# Side-chain replacements in a minibinder against toxin RelE1

The target is toxin RelE1 from Pseudomonadota.

Target sequence: MHRVLFTERARADLDRLHAFLDAKSPRAAKRAVQRIIEGIDLLALFPRSGVIVKGDLRNAFIRFGHSRYVVRYKIDADTVLITRIWHGKEARK

Starting binder sequence: SLQPGDRELAEEMKRAAAARIRQLNAAGDDAGAKKLVKLRFVHILNAFADSPERVAFFVSNMKAVLRKVVSQETVDRGLREAREQVS

A model of the two together, with the target as the first chain:
């Protein structure tokens, strides 16, 4: 099992997503964050399950209701480094 | 469509699932084995959601290995419950 680390930007991404949903529905915000964390835990078991994007970057997709979240990450030795997290309808910059 | 390395990944996932369920069976942990079967399908359905081909490939591979370590009913129920959970 790989160790999971978040970049500063990934932590900020998760906070932003939580805050956005919390303003609309605190229950949905908690459930969405829980689902994202569960998906990331599964990545630690099988880090090559994500779609290769470019070089060593991969995207994992996490469904929640009618929404989809994307987790961008890379594998560095025994570490899964989460670099970005966004909602599937957001711009992918 | 399938990604480079998906066949090797499927073999890794199959070996890990079978090994873990054999440990749970040896410990007499039937509930743990049933829970793990469901969790493996939940993982597949979520991880590969954007590619029906990858979902079908990994589900088929996982079903094949799990039938060697648990009953057909446990496999079928686990997949059904996983589909319900992620829908």
């Amino acid at each position: 099992m790989h160790r999971v680390l978040f970049t500063e930007r990934a932590r900020a991404d998760l906070d932003r997503l939580h805050a956005f949903l919390d303003a609309k529905s605190p229950r949905a915000a908690k459930r969405a964050v829980q689902r994202i964390i569960e998906g990331i835990d599964l990545l630690a078991l099988f880090p090559r399950s994500g779609v290769i994007v470019k070089g060593d970057l991969r995207n994992a997709f996490i469904r929640f209701g009618h929404s989809r979240y994307v987790v961008r990450y890379k594998i560095d030795a025994d570490t899964v480094l989460i670099t970005r997290i966004w909602h599937g309808k957001e711009a992918r910059k | 469509s399938l990604q480079p390395g998906d066949r090797e990944l499927a073999e890794e996932m199959k070996r890990a699932a079978a090994a873990r369920i054999r440990q749970l069976n040896a410990a007499g942990d039937d509930a743990g084995a049933k829970k793990l079967v469901k969790l493996r399908f939940v993982h597949i359905l979520n991880a590969f959601a954007d590619s029906p081909e990858r979902v079908a490939f990994f589900v088929s591979n996982m079903k094949a290995v799990l039938r060697k370590v648990v009953s057909q009913e446990t496999v079928d129920r686990g997949l059904r419950e996983a589909r319900e959970q992620v829908s």

All structures and effects on binding are a prediction model's presumably reasonable guesses, and none has been measured.

## Glu8Phe and Arg54Asn

Replacing these charged residues in binder helices 1 and 3 is predicted to be damaging. Neither this design nor the starting one can be placed reliably on the target, so contacts offer no explanation. The start remains the running best.

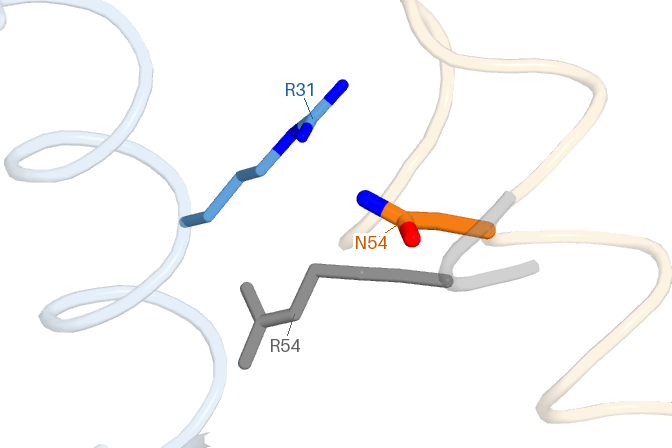
Arg54Asn near target Arg31, with the old binder overlaid on the new pose (old side chain gray, new orange, target blue). In every panel, a dashed line is a polar contact in that particular model; the text follows the consensus of the predictions, so the two can differ.

## Leu39Gln, Val55Arg and Val69Leu

These replacements in helices 2 and 3 are predicted to stabilize the complex, and the design becomes the running best. The binder now adopts a defined pose, yet none of the new side chains consistently touches the target. The benefit may be indirect and cannot be assigned to any one replacement.

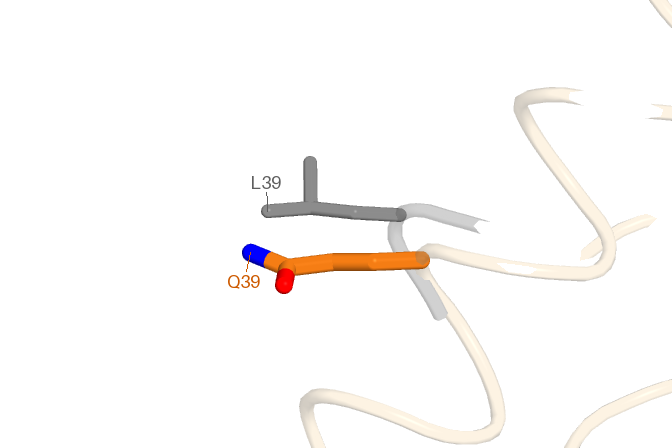
Leu39Gln, with no target residue near enough to draw.

## Pro4Ile, Leu9Tyr and Asp50Ile

This combination is predicted to be tolerated, without gain, and is not kept. Binder Ile4 only grazes target Ile52, against which the proline rested, and position 9 moves from target Phe46 and Ser49 to Arg48. Binder Ile50 still meets target Phe61 but lacks aspartate's salt bridge to Arg68. New contacts from binder Gln3 to target Gly50 and Ile52 may offset the losses.

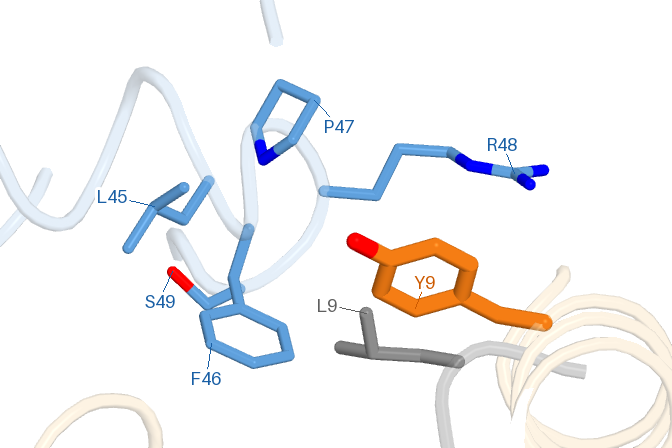
Leu9Tyr beside target Leu45 through Ser49.

## Glu8Lys, Glu12Tyr and Ala49Gly

Together these are predicted to destabilize the complex severely, leaving no reliable pose. In the running best, binder Glu12 forms a salt bridge with target Arg48, Glu8 lies at that arginine's edge, and Ala49 rests against target Arg63. Removing both acids from helix 1 and adding a lysine plausibly turns attraction to Arg48 into repulsion, although glycine may also loosen the loop.

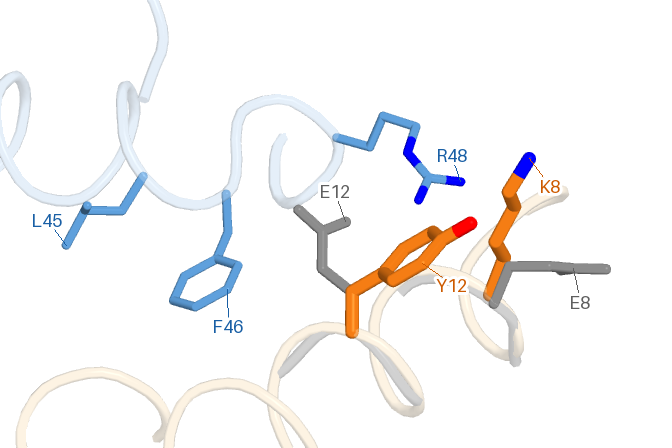
Glu12Tyr and Glu8Lys overlaid on the earlier pose, near target Leu45, Phe46 and Arg48.

## Glu8Met, His43Phe and Arg54Phe

These replacements are predicted to be strongly damaging, and the binder's placement becomes uncertain. Binder His43, in helix 2, otherwise lies against target Leu42 and Phe46, while Arg54 hydrogen-bonds to the backbone of target Ser49. Phenylalanine cannot donate that bond, and methionine removes a negative charge near target Arg48, so several causes are possible.

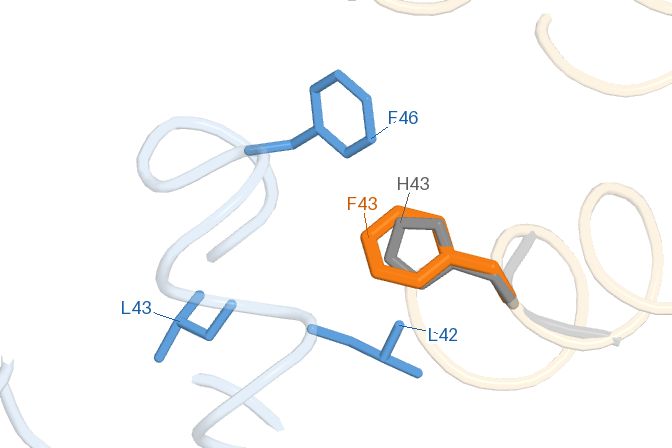
His43Phe overlaid on the earlier pose, near target Leu42, Leu43 and Phe46.

## Glu8Gln, Ala49Asp and Val86Gln

These polar replacements are predicted to destabilize the complex. Binder Asp49 gains a salt bridge with target Arg63, but position 86 loses its backbone hydrogen bond to the same residue, and Gln8 drifts from target Arg48. The added ion pair apparently does not compensate.

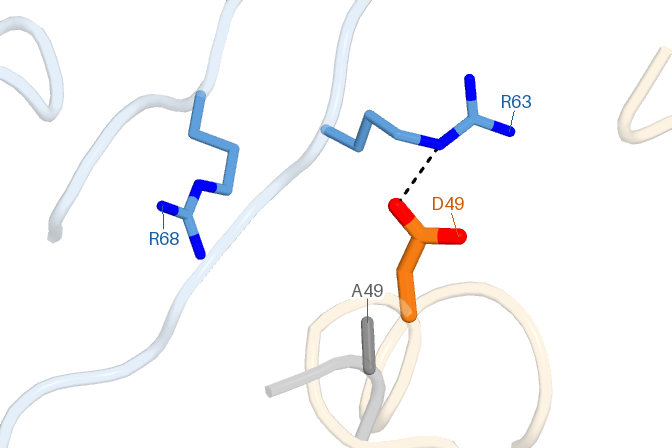
Ala49Asp with target Arg63 and Arg68.

## Gln3Tyr, Leu9Tyr and Ala16Gln

A large destabilization is predicted here, with no dependable binding mode. In the running best, binder Gln3 contacts target Val51 and hydrogen-bonds to the Ile52 backbone, while Ala16 brushes target Phe46. Since Leu9Tyr is tolerated in other company, suspicion falls on the loss of Gln3 or the larger, polar side chain at 16.

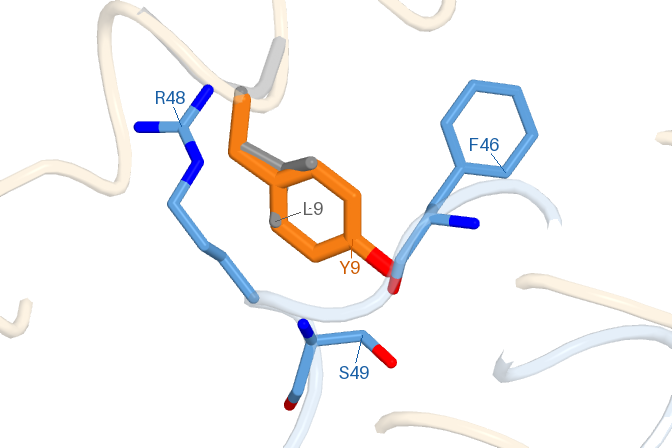
Leu9Tyr overlaid on the earlier pose, near target Phe46, Arg48 and Ser49.

## Leu2Arg and Ser87Gln

Changing the binder's two ends in this way is predicted to be damaging, and the pose becomes unreliable. Binder Leu2 has no persistent target contact and Ser87 only skims target Arg63, so the contacts do not explain the result.

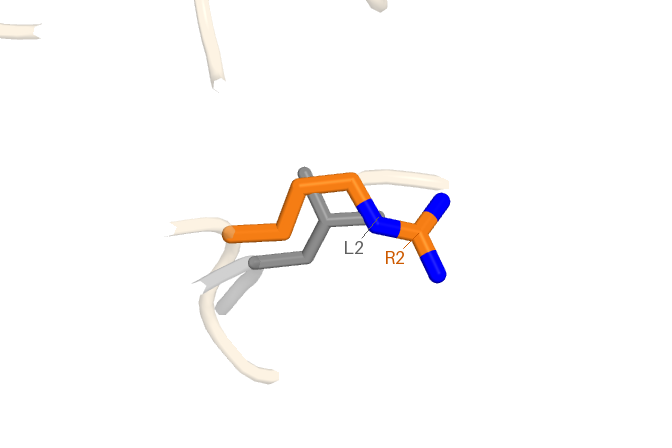
Leu2Arg, with no target residue within drawing range.

## Gln3Ile, Ala47Ser and Arg54Val

This trio is predicted to destabilize the complex greatly, and no clear pose emerges. Isoleucine and valine cannot supply the hydrogen bonds that binder Gln3 and Arg54 make to the target backbone at Ile52 and Ser49, a plausible cause. Binder Ala47 only grazes target Ser49, though its replacement may contribute.

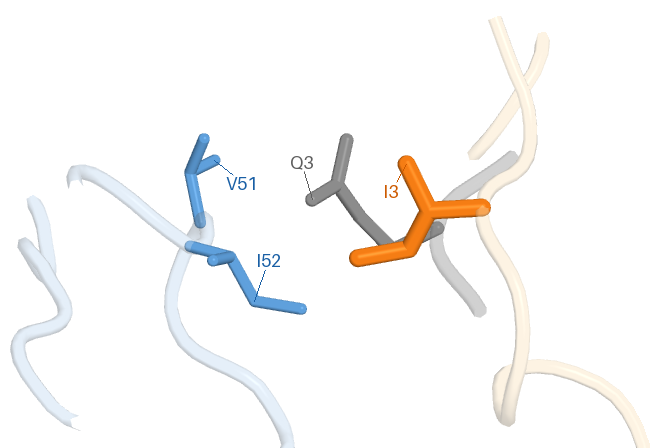
Gln3Ile overlaid on the earlier pose, near target Val51 and Ile52.

## Glu12Lys, Ala16Ile and Arg54Glu

These changes are predicted to be highly damaging, leaving the binding mode unresolved. Binder Lys12 would face target Arg48 with a like charge, and Glu54 cannot donate arginine's hydrogen bond to target Ser49. Either charge reversal could be responsible, as could the extra bulk of Ile16 beside target Phe46.

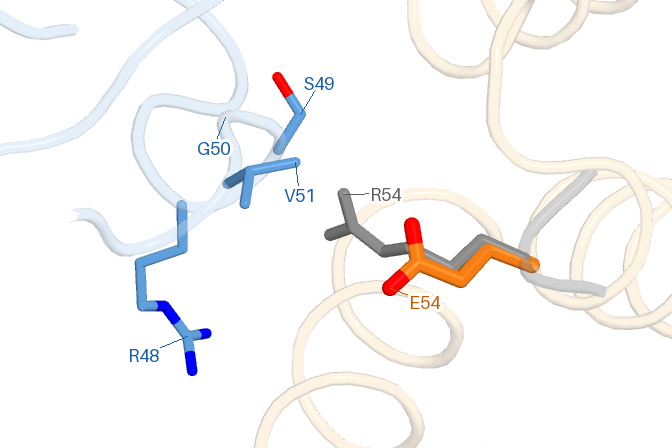
Arg54Glu overlaid on the earlier pose, near target Arg48 through Val51.

## Asp30Glu, Val65Glu and Ser87Gln

This design is predicted to be neutral, and the running best stands. Binder positions 30 and 65 make no lasting target contact before or after, and Gln87 gives up a marginal one with target Arg63. Its tolerance here suggests that Leu2Arg is the costlier half of their earlier pairing.

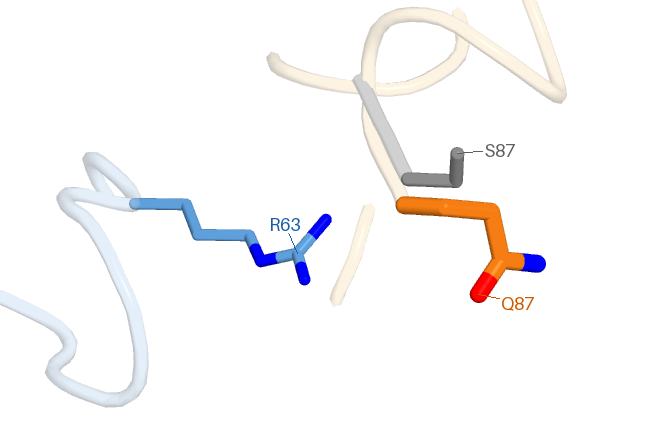
Ser87Gln near target Arg63.

## Arg40Ile and Phe57Arg

This pair is predicted to stabilize the complex greatly, and both replacements enter the running best. Binder Ile40 settles against target Phe46, which the arginine only skims, while position 57 stays off the target. The pose shifts: binder Ala16, Ala17 and Gln39 now meet target Leu45, Phe46 and Leu42, respectively, as binder Gln3 and Pro4 release target Val51 and Ile52. Better coverage of this hydrophobic patch probably explains the gain, although neither replacement is tested alone.

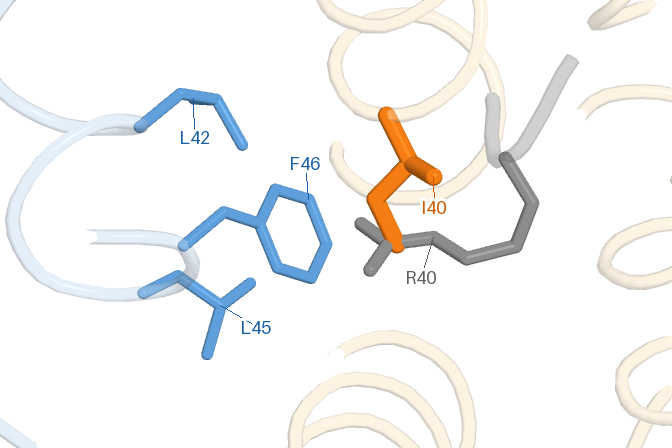
Arg40Ile with target Leu42, Leu45 and Phe46.

## Leu9Glu and His43Ile

Relative to the new running best, these are predicted to be severely damaging, with no trustworthy pose. Binder His43 by now hydrogen-bonds to target Ser49 while touching Leu42 and Phe46, a dual role that isoleucine cannot fill. Glutamate may also spoil the fit of binder Leu9 against target Arg48 and Ser49.

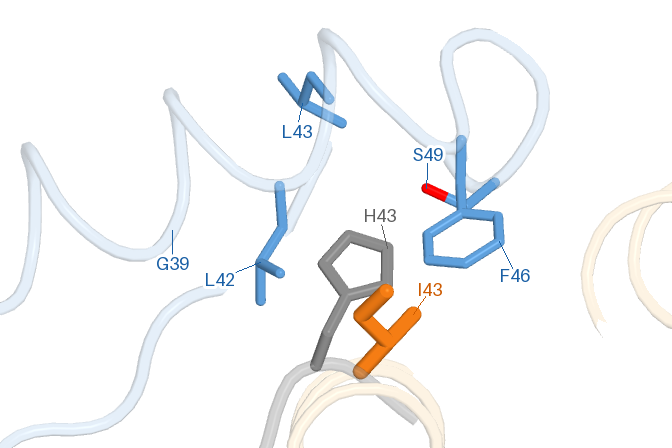
His43Ile among target Gly39, Leu42, Leu43, Phe46 and Ser49.

## Glu12Ile, Ala49Val and Gln85Lys

The complex is predicted to be sharply destabilized, and its geometry becomes uncertain. Binder position 12 can no longer pair with target Arg48, and Lys85 would put a positive charge where glutamine rests on target Arg35. Both changes look electrostatically unfavorable, while valine's effect near target Arg63 is unclear.

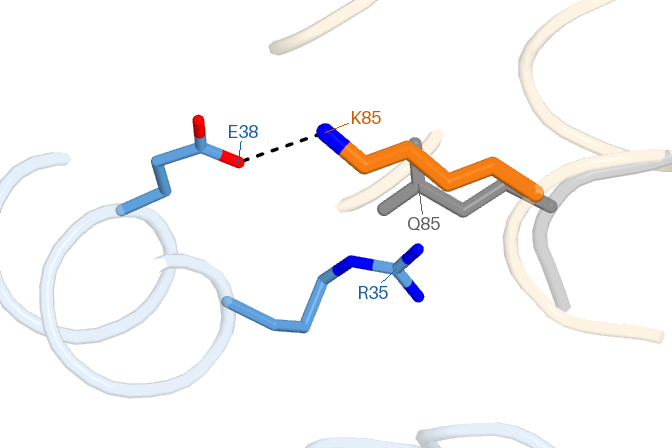
Gln85Lys near target Arg35 and Glu38.

## Ala16Glu and His43Ile

Heavy damage is predicted for this pair, and the binder finds no settled position. Binder Ala16 sits against target Leu45 and Phe46, a nonpolar setting likely to disfavor a carboxylate. Isoleucine again removes the hydrogen bond to target Ser49, so the two effects cannot be separated.

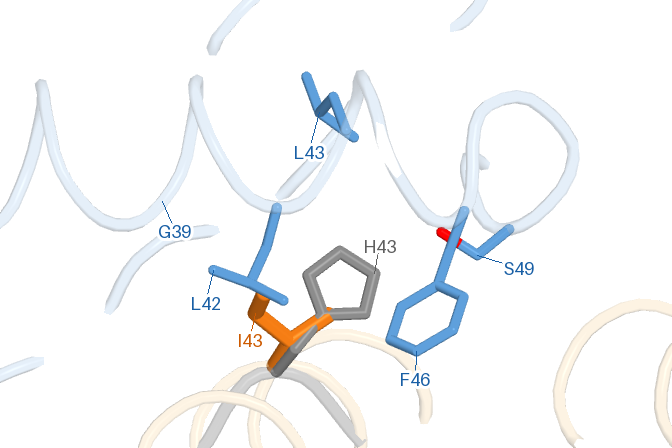
His43Ile overlaid on the earlier pose, near target Leu42, Phe46 and Ser49.

## Met13Leu and His43Phe

These replacements are predicted to destabilize the complex markedly, leaving the pose in doubt. Binder Met13 and His43 both contact target Phe46. Branched leucine may fit less well than flexible methionine, and phenylalanine keeps a ring but lacks histidine's means of bonding to target Ser49.

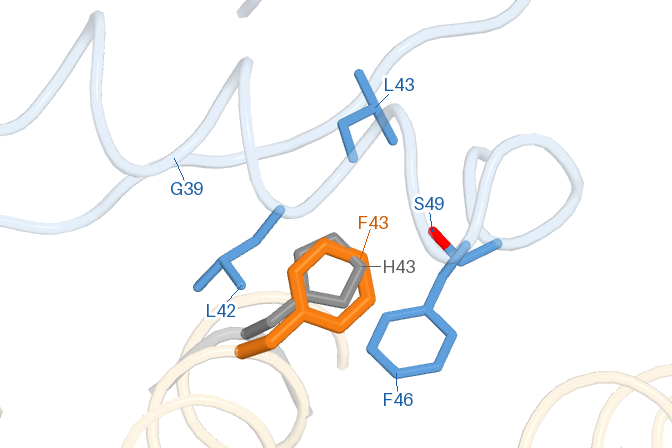
His43Phe near target Leu42, Phe46 and Ser49.

## His43Trp, Gln85Trp and Val86Gln

This set is predicted to be damaging. Binder Trp43 retains histidine's contacts, including the hydrogen bond, and adds target Gly39, Leu43 and Ala60. Binder Trp85 stays on target Arg35, and Gln86 gains a backbone hydrogen bond to target Arg63. However, binder Asn46 loses its contact with target Phe61 and its bond to the Arg63 backbone, perhaps displaced by the added bulk.

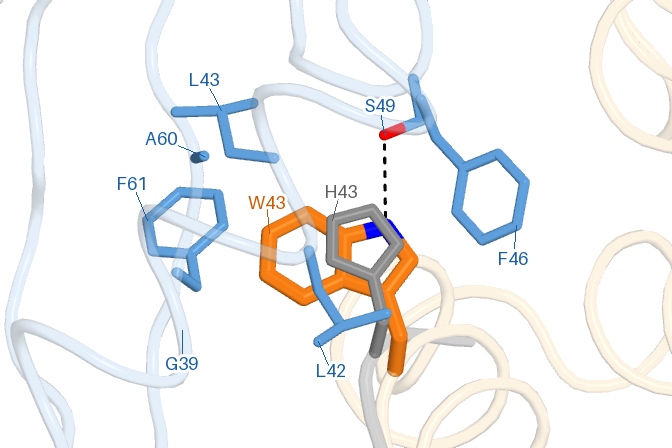
His43Trp among target Gly39, Leu42, Leu43, Phe46, Ser49, Ala60 and Phe61.

## Ala49Glu and Gln85Ala

The pair is predicted to be tolerated, with no advantage, and is not carried forward. Binder Glu49 turns a glancing contact with target Arg63 into a salt bridge, while position 85 trades packing against target Arg35 for a backbone hydrogen bond. These changes may cancel, or each may matter little.

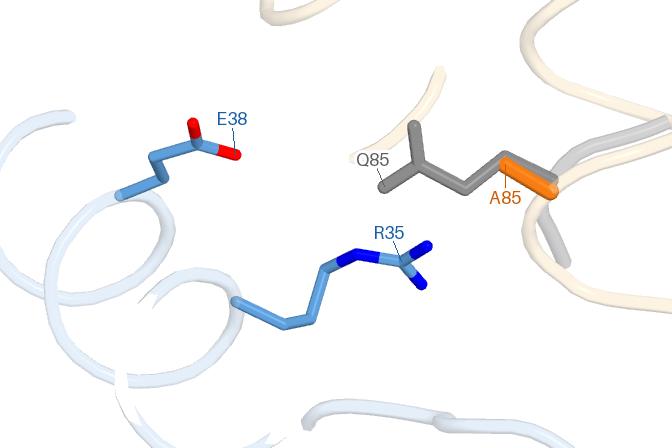
Gln85Ala near target Arg35 and Glu38.

## Leu9Asp and Ala49Lys

Introducing these charges is predicted to destabilize the complex substantially. Binder Asp9 forms a salt bridge with target Arg48 in place of leucine's packing, and Lys49 lies against target Arg63 and Arg68, close to the latter's like charge. Binder Asn46 also loses its hold on target Ile62 and the Arg63 backbone. Repulsion and lost packing probably outweigh the new ion pair.

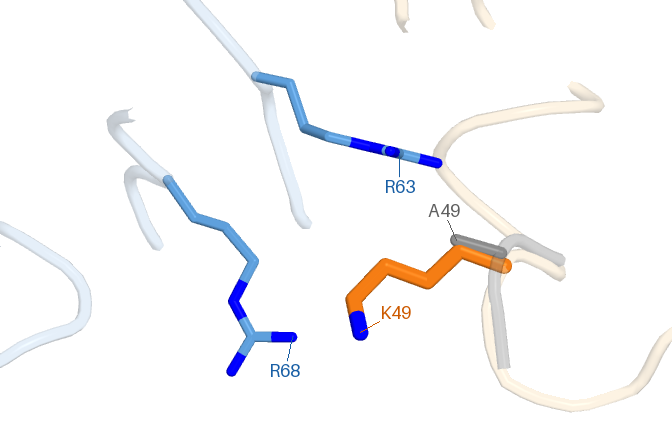
Ala49Lys with target Arg63 and Arg68.

## The final design and what the predictions favor

The overall best design carries Leu39Gln, Arg40Ile, Val55Arg, Phe57Arg and Val69Leu. It is predicted to form a far more stable complex than the start, with a confidently modelled interface.

Final binder sequence: SLQPGDRELAEEMKRAAAARIRQLNAAGDDAGAKKLVKQIFVHILNAFADSPERRARFVSNMKAVLRKLVSQETVDRGLREAREQVS

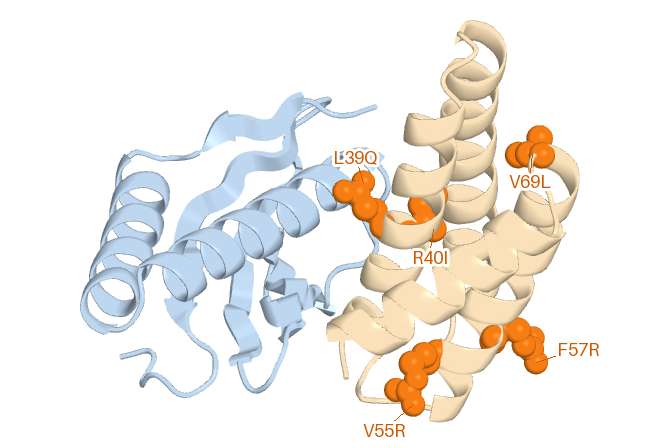
The whole final complex, target pale blue and binder pale orange, with side chains that differ from the start as orange spheres.

The predictions favor covering target Leu42, Leu45 and Phe46 with largely nonpolar side chains: binder Met13, Ile40 and the small Ala16 and Ala17, with Gln39 alongside. Position 43 appears to need a compact ring that can also hydrogen-bond to target Ser49, since every design replacing histidine fares worse, though always with other changes present.

Around this patch, the predictions favor an uncharged packing residue at binder position 9, an acid at 12 facing target Arg48, and an undisturbed binder Asn46 against target Phe61, Ile62 and the Arg63 backbone. Binder Gln85 rests on target Arg35 but seems more adaptable. They disfavor positive charge at binder positions 12, 49 and 85, which face target arginines, as well as acids at 9, larger side chains at 16 and loss of Arg54. No design that adds a salt bridge is predicted to improve binding, so preserving the packing and hydrogen bonds appears to matter more.